# Questions at a NUDIX Hydrolase Surface

The target is a NUDIX hydrolase from an unclassified *Rathayibacter*.

Target sequence: MRKGSDALGAKPLLQLCCAAKCIDLDGNILLIKRSKEPRKGAWSLPGGRIEPGETASDAAARELLEETGIVASRLKFHGISEYFDPRFHLVVLVYEVLSWSGVASQGDDALLTDWVKPDALCRLDHTEDLLRDALH

Starting nanobody, with both chains numbered sequentially: QVQLQESGGGLVQAGGSLRLSCAASGSVTSGNPIGWYRQAPGKQREFVAISSKKRSVYAGSVKGRFTISRDNAKNTVYLQMNSLEPEDTAVYYCNVWGNEELYWGQGTQVTVSA

Structure prediction before any mutation:
Amino acid sequence: MRKGSDALGAKPLLQLCCAAKCIDLDGNILLIKRSKEPRKGAWSLPGGRIEPGETASDAAARELLEETGIVASRLKFHGISEYFDPRFHLVVLVYEVLSWSGVASQGDDALLTDWVKPDALCRLDHTEDLLRDALH
Amino acid sequence: QVQLQESGGGLVQAGGSLRLSCAASGSVTSGNPIGWYRQAPGKQREFVAISSKKRSVYAGSVKGRFTISRDNAKNTVYLQMNSLEPEDTAVYYCNVWGNEELYWGQGTQVTVSA
Repeated sequence: MRKGSDALGAKPLLQLCCAAKCIDLDGNILLIKRSKEPRKGAWSLPGGRIEPGETASDAAARELLEETGIVASRLKFHGISEYFDPRFHLVVLVYEVLSWSGVASQGDDALLTDWVKPDALCRLDHTEDLLRDALH
Repeated sequence: QVQLQESGGGLVQAGGSLRLSCAASGSVTSGNPIGWYRQAPGKQREFVAISSKKRSVYAGSVKGRFTISRDNAKNTVYLQMNSLEPEDTAVYYCNVWGNEELYWGQGTQVTVSA
């Protein structure tokens, strides 16, 4: 872990985020390869910060569209996942995508997009706590 | 509450063009995706195009022929439909994302004659 140049050691700001869980008919999960910290390069659910004036479900639909090109038709709140490390404090509101349109392709804010079988997750660097919370 | 006002449908010959518009008002934020679905007789409603501030997405069947554009100040989207084919005949519904699902307008008929 690398510390910044600030020797005073400030706690990270709390960030409210969303995530969208799409599971296809074969049980594959739509994931993106993260392009930003925390966990840059790890596979995770589509998602991001909830913007001012935006509900969490609005943010989930928007991030899903922007990162993967998938257009949500219906969401249902699933639950909350939390992430802590010395630089980041995230609270993630997870939504299940009940129906959608389109074919997934990565957007500018993701390195890759793919449909991943759950039993293949152990062979990928992935956001383990988020995916555990989203799948159970 | 969300209110949607659609316009621009009509009858056109194959190869022609139409421009649909949809104004969203009420509790819609400027960031919410706004788009279009369509439903032909006897078929399920299908996705056509949608736009957020950062990205527009098209169904494969209309890519290259249809262009969605957005006036965020007016919460209005436009669907420019070029090179129309008889299979584009449908009721076109404007939609906006809100509160876990899409909200729908009443629809505007587009009919493409051979």

Every structure and every verdict on binding below is computed; none of it has been measured.

## CDR2 against Leu65, Glu66 and Val71

Could I trouble you to assess whether Ile50 to Trp turns this nanobody into a better or a worse binder?

Prediction: a much worse binder, so the starting design remains the parent. In the parent, the nanobody's Ile50 sits in CDR2 against the target's Leu65 and Val71. With Trp50 the model finds no placement it trusts. Trp is far larger than Ile, and perhaps this spot has no space for it.

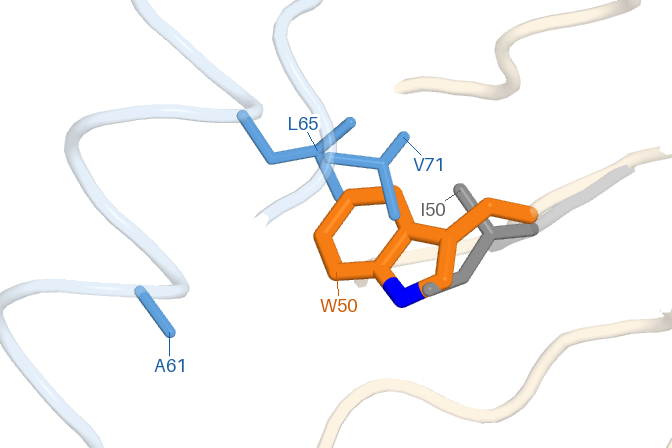
Ile50 to Trp, with the variant laid onto the parent's pose: old side chain gray, new one orange, and the target's Ala61, Leu65 and Val71 blue. These views use one predicted model apiece and draw its polar contacts as dashes; the text counts only contacts that most of the models share.

Now take two changes together, Ile50 to Arg and Ser52 to Met. Are they bad news for binding?

Prediction: yes, binding suffers badly, and the parent stands. Ile50 touches the target's Leu65 and Val71, while the nanobody's Ser52 hydrogen-bonds to the target's Glu66. The variant again has no trustworthy pose. A charged Arg probably suits two greasy neighbors poorly, and Met cannot replace Ser's hydrogen bond, but the pair leaves the blame unassigned.

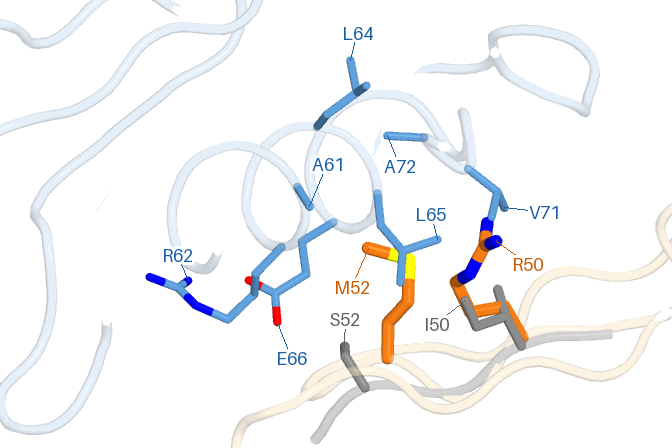
Ile50 to Arg and Ser52 to Met, laid onto the parent's pose, with target residues including Leu65, Glu66 and Val71.

## The tip of CDR1

How does the Gly31 to Leu variant stack up against the parent on binding?

Prediction: ahead of it, so Leu31 is carried forward. Gly31, in the nanobody's CDR1, only grazes the target's Arg62. Leu31 reaches the target's Glu51 and Glu54, and the nanobody's nearby Pro33 now touches Arg62. The likely reason is simple: Gly has no side chain to offer, and Leu does.

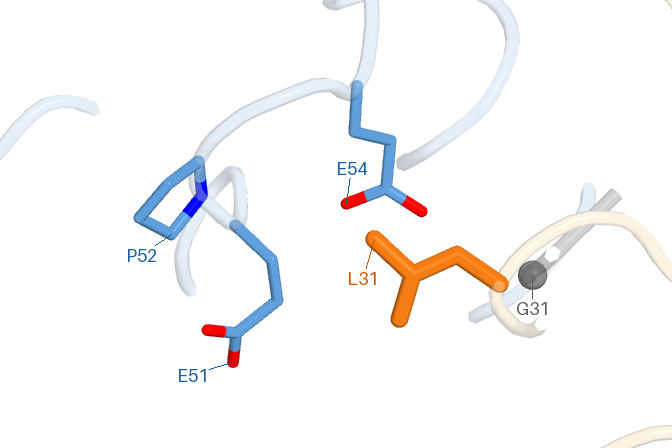
Gly31 to Leu, beside the target's Glu51, Pro52 and Glu54.

If I introduce Leu31 to Asn together with Lys54 to Asn, does binding go down?

Prediction: yes, it drops a long way, and the parent keeps Leu31 and Lys54. Leu31 contacts the target's Glu51 and Glu54; Lys54, in CDR2, lies against the target's Glu66. Neither Asn has a dependable modelled position. Losing a positive charge beside Glu66 may hurt, though the changes were not tried separately.

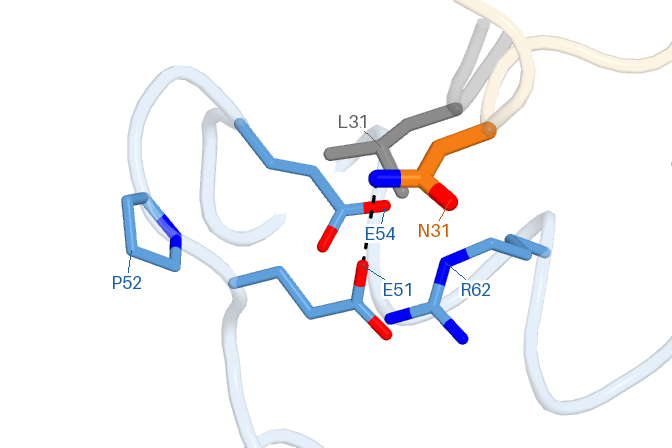
Leu31 to Asn, with the target's Glu51, Pro52, Glu54 and Arg62.

Is the pair Leu31 to His and Lys53 to Tyr likely to be harmful to binding?

Prediction: yes, likely very harmful, so neither change is kept. His31 swaps the target's Glu51 and Glu54 for Gly53. In CDR2, Lys53 had been only marginally near the target's Glu66; Tyr53 is just as marginal, near Glu51 and Pro52. The nanobody's Ser52 also loses its packing against Glu66. Tyr lacks the positive charge of Lys, which may matter beside an acidic residue, but His31 could be equally responsible.

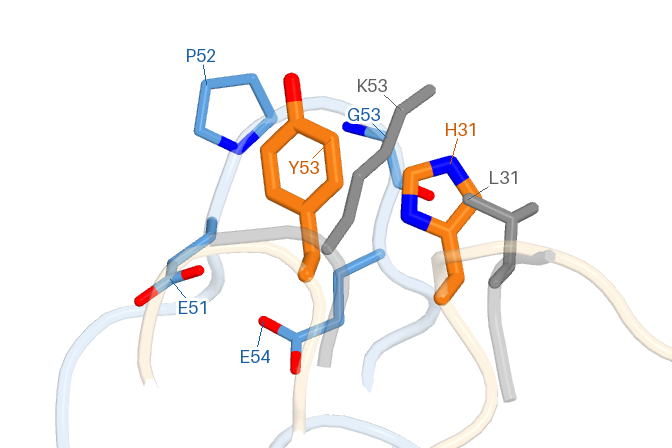
Leu31 to His and Lys53 to Tyr, with the old binder laid onto the new pose and the target's Glu51, Pro52, Gly53 and Glu54 drawn.

## CDR3 along the strand from Ala72 to Leu75

Would you judge Leu102 to Thr to make a better or a worse binder?

Prediction: a worse one, and Leu102 stays in the parent. This CDR3 residue of the nanobody packs against the target's Ser73. Thr102 gives that up, and its side chain hydrogen-bonds to the backbone of the target's Ala72 instead. Thr is smaller and more polar than Leu, so the new bond probably does not repay the lost packing.

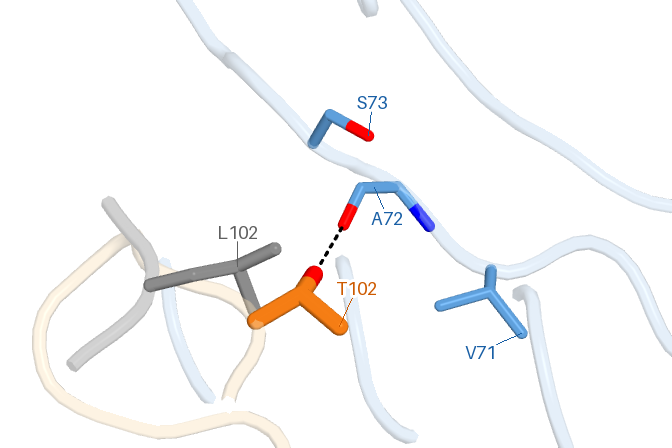
Leu102 to Thr, beside the target's Val71, Ala72 and Ser73.

Is it bad news for binding to change Ser52 to Arg and Asn99 to Arg at once?

Prediction: yes, very bad news, and the parent is unchanged. Ser52 hydrogen-bonds to and packs against the target's Glu66; Asn99, in CDR3, uses its backbone to hydrogen-bond to the target's Asp58. The double variant has no reliable pose. Arg's charge should suit either acid, so its bulk is the likelier trouble, at one site or both.

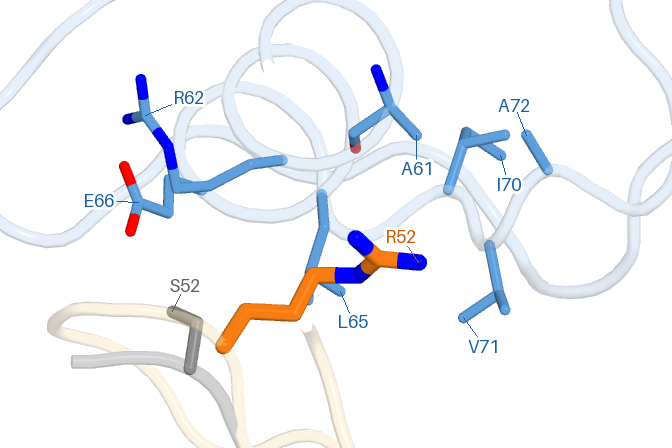
Ser52 to Arg, laid onto the parent's pose, with target residues including Arg62, Leu65 and Glu66.

How does the variant with Trp97 to Phe and Glu100 to Leu compare with the parent on binding?

Prediction: far ahead of it, and both changes are carried forward. In CDR3, Trp97 covers the target's Asp58, Ala61, Ala72, Ser73, Arg74 and Leu75, with a hydrogen bond to Asp58. Phe97 keeps only Ala61, Ala72, Ser73 and Leu75, and Asn99 loses its backbone bond to Asp58. Leu100 gives up Glu100's contact with the target's Ser57, keeps Leu75 and adds Tyr95. An uncharged, greasy residue plausibly suits Leu75 and Tyr95 better than Glu, but the pair shares the credit, and the contacts alone don't explain so large a gain.

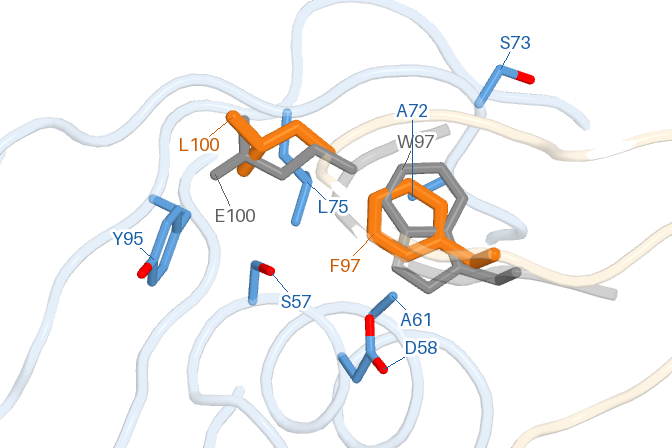
Trp97 to Phe and Glu100 to Leu, with target residues including Asp58, Ser73, Leu75 and Tyr95.

If Asn32 to Ser and Leu100 to Val go in together, does binding go down?

Prediction: no, it holds steady, and the parent is kept. Asn32, in CDR1, hydrogen-bonds to the target's Asp58; Ser32 makes no lasting contact. Val100 keeps its backbone bond and packing with the target's Leu75 but, being smaller than Leu, loses Tyr95. Leu31 also lets go of Glu54. The contacts suggest a loss that the overall prediction does not show.

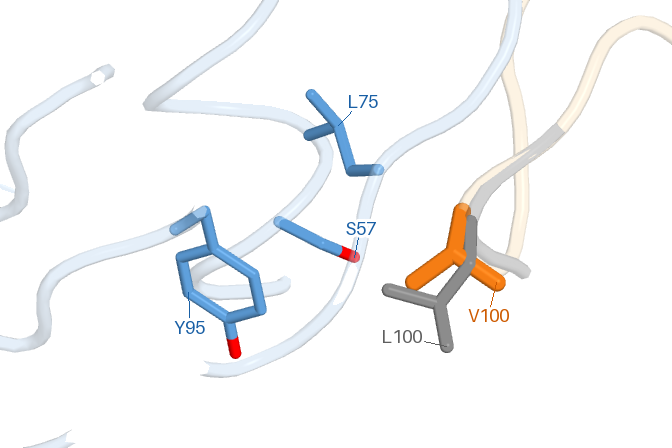
Leu100 to Val, beside the target's Ser57, Leu75 and Tyr95.

Is Phe97 to Tyr likely to be harmful to binding?

Prediction: no, likely neutral, so Phe97 stays. Tyr97 leaves the target's Ala61 and Ala72 but holds Ser73 and Leu75, adds Arg74, and its side chain hydrogen-bonds to Leu75's backbone. Asn99 regains its bond to Asp58, while Leu100 and Leu102 each lose a backbone bond to the target strand. Gains and losses seem to offset, and the ring stays aromatic.

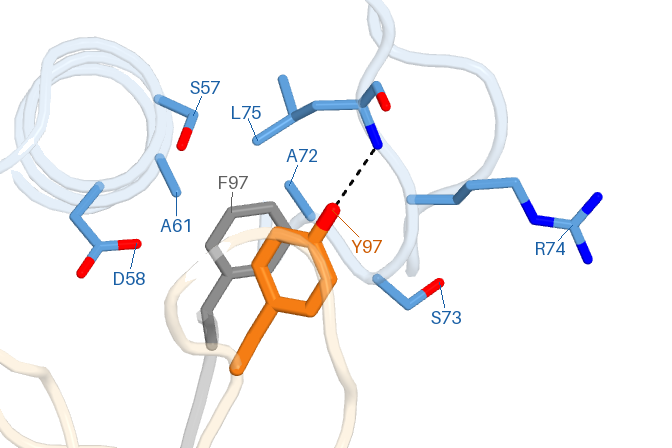
Phe97 to Tyr, with target residues including Asp58, Ala61, Ser73 and Leu75.

What if Phe97 to Tyr is joined by Leu100 to Val: a better binder or a worse one?

Prediction: a worse one, and the parent holds. Tyr97 now lies against the target's Ala61, Leu65 and Val71, hydrogen-bonding to the backbones of Ala61 and Ala72. Val100 has no lasting contact, where Leu100 held Leu75 and Tyr95. Asn32 loses Asp58, and Ile50 loses Leu65. Losing the hold at position 100 probably costs more than Tyr97 gains.

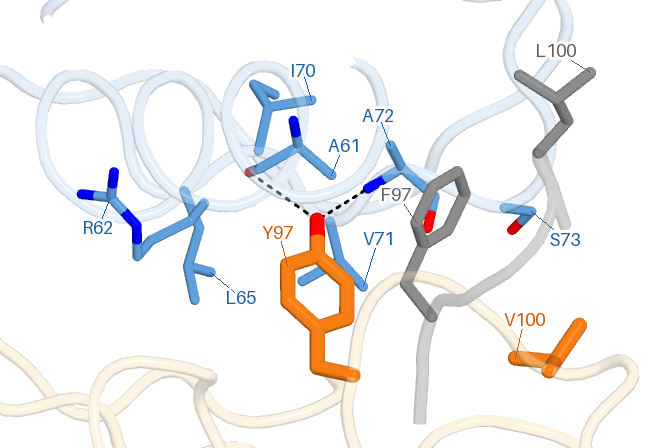
Phe97 to Tyr and Leu100 to Val, with target residues including Ala61, Leu65, Val71 and Ser73.

Is Phe97 to Tyr with Leu100 to Ile bad news too?

Prediction: yes, binding suffers, and neither change is kept. Tyr97 settles against the same target residues as in the previous round, and Ile100 merely skims Ser73. The bonds from Asn32 to Asp58 and from Leu102 to Ser73 disappear, as does Ile50's contact with Leu65. Ile is as greasy as Leu, so greasiness alone seems not to be enough here; side-chain shape may matter.

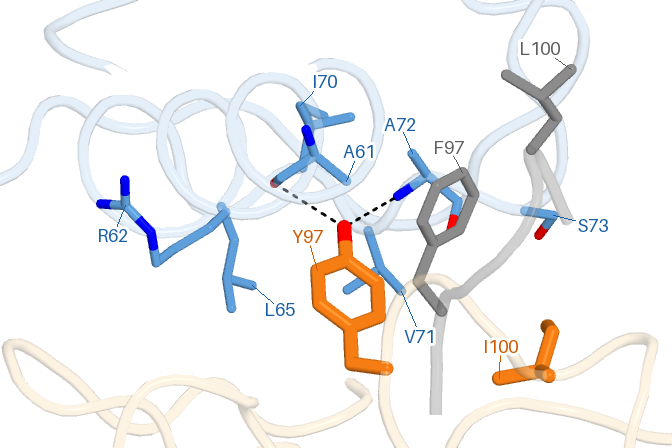
Phe97 to Tyr and Leu100 to Ile, with target residues including Ala61, Leu65, Val71 and Ser73.

## CDR2 and its lysine

How does the Lys53 to Glu variant measure up to the parent on binding?

Prediction: far behind it, so Lys53 remains. Lys53 is only loosely near the target's Glu66, and Glu53 has no lasting contact at all. The nanobody's Arg55 also loses its hydrogen bond to the backbone of the target's Ser105. A negative charge near Glu66 should be repelled, which probably explains some of the drop.

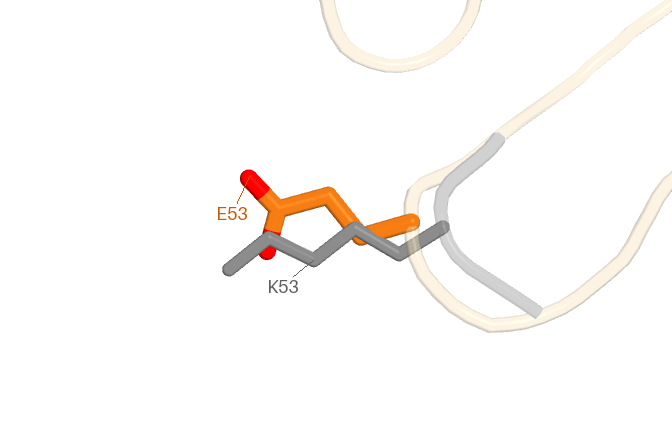
Lys53 to Glu, where no target residue is close enough to be drawn.

## CDR3 between Asp58 and Tyr95

If I introduce Leu100 to Phe, does binding go down?

Prediction: no, it holds steady, and the parent keeps Leu100. Phe100 retains the backbone bond to the target's Leu75 and the packing on Leu75 and Tyr95, and adds Ser57. Both side chains are large and greasy, which may be why they come out level.

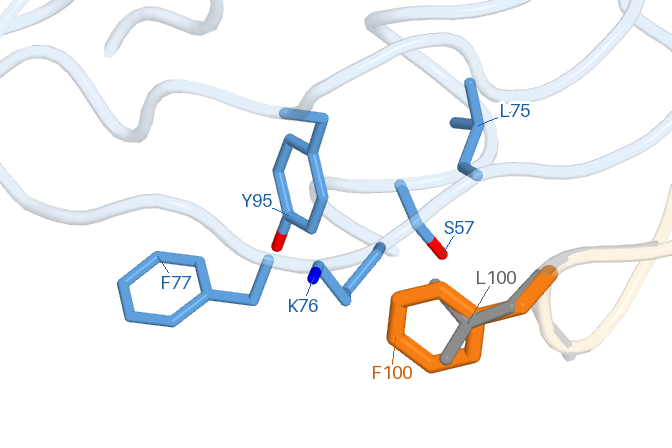
Leu100 to Phe, with target residues including Ser57, Leu75 and Tyr95.

Are Gly98 to Arg and Leu102 to Met, made together, likely to be harmful?

Prediction: no, likely beneficial, and both are carried forward. Gly98 barely meets the target's Asp58; Arg98 forms a salt bridge with it. Met102 keeps Leu102's backbone bond and packing with Ser73. Asn99 regains its backbone bond to Asp58, and Leu100 reaches Ser57. The new pairing of opposite charges is a plausible source of the gain, though the changes were not tested apart.

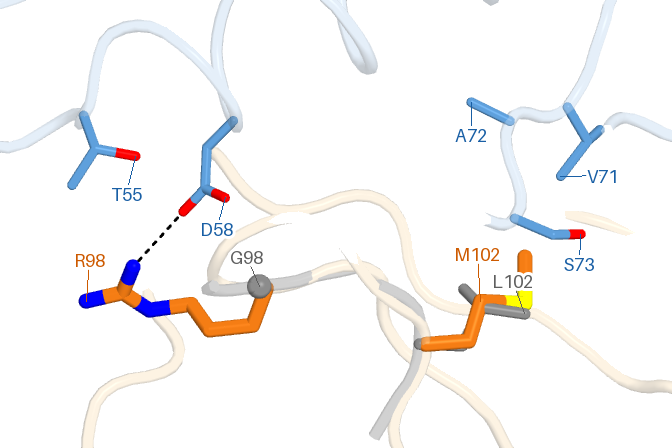
Gly98 to Arg and Leu102 to Met, with target residues including Asp58, Ala72 and Ser73.

## Two arginines and their acidic partners

Would Arg55 to Glu plus Arg98 to Asp give a better binder or a worse one?

Prediction: a much worse one, and the parent keeps both arginines. Arg55 packs on the target's Glu66 and hydrogen-bonds to Ser105 and to the backbones of both residues; Arg98 pairs with Asp58. The reversed variant has no pose the model trusts. Each change puts a negative charge where an acid waits, so repulsion is the likely cause, its share at each site unknown.

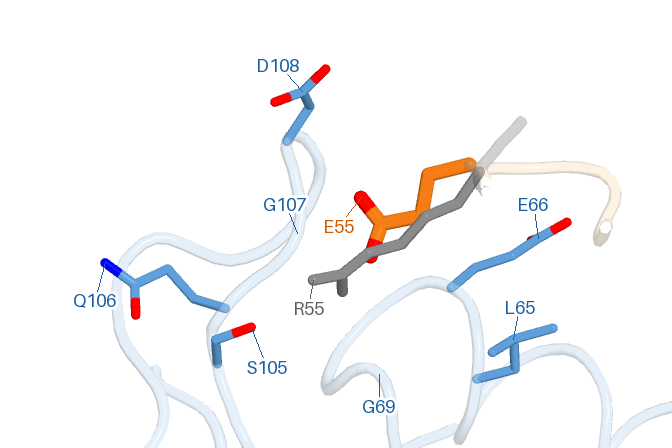
Arg55 to Glu, laid onto the parent's pose, with target residues including Glu66, Ser105 and Gln106.

## The design left standing

The overall best is the last parent: the starting nanobody with Gly31 to Leu, Trp97 to Phe, Gly98 to Arg, Glu100 to Leu and Leu102 to Met. It is predicted to bind far better than the start.

Final nanobody: QVQLQESGGGLVQAGGSLRLSCAASGSVTSLNPIGWYRQAPGKQREFVAISSKKRSVYAGSVKGRFTISRDNAKNTVYLQMNSLEPEDTAVYYCNVFRNLEMYWGQGTQVTVSA

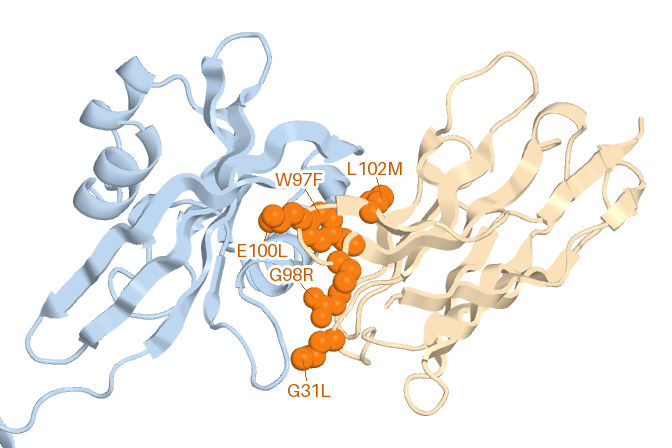
The whole final complex, with the target pale blue, the binder pale orange, and side chains that differ from the start as orange spheres.

## What this target wants from a binder

The predictions favor a greasy CDR3 set along the target's strand from Ala72 to Leu75. Position 97 wants an aromatic: Phe and Tyr come out level on their own. Position 100 favors Leu or Phe; Val and Ile fare worse beside Tyr97, though Val holds level beside Phe97 and Ser32. Position 102 favors Leu or Met over the smaller, polar Thr.

Around that core, the target's acids seem to call for positive charge. Lys53 should not become Glu, and Arg55 and Arg98 look worth keeping opposite Glu66 and Asp58, although they were reversed only together. Lys54 may belong with them, but it was changed only alongside Leu31.

In CDR2, Ile50 is best left alone, since Trp fails there by itself; small Ser52 also looks worth keeping, on less certain evidence from paired changes. At the tip of CDR1, Leu31 is favored over Gly. Above all, avoid negative charge facing Glu66 or Asp58, and bulk where Ile50 sits.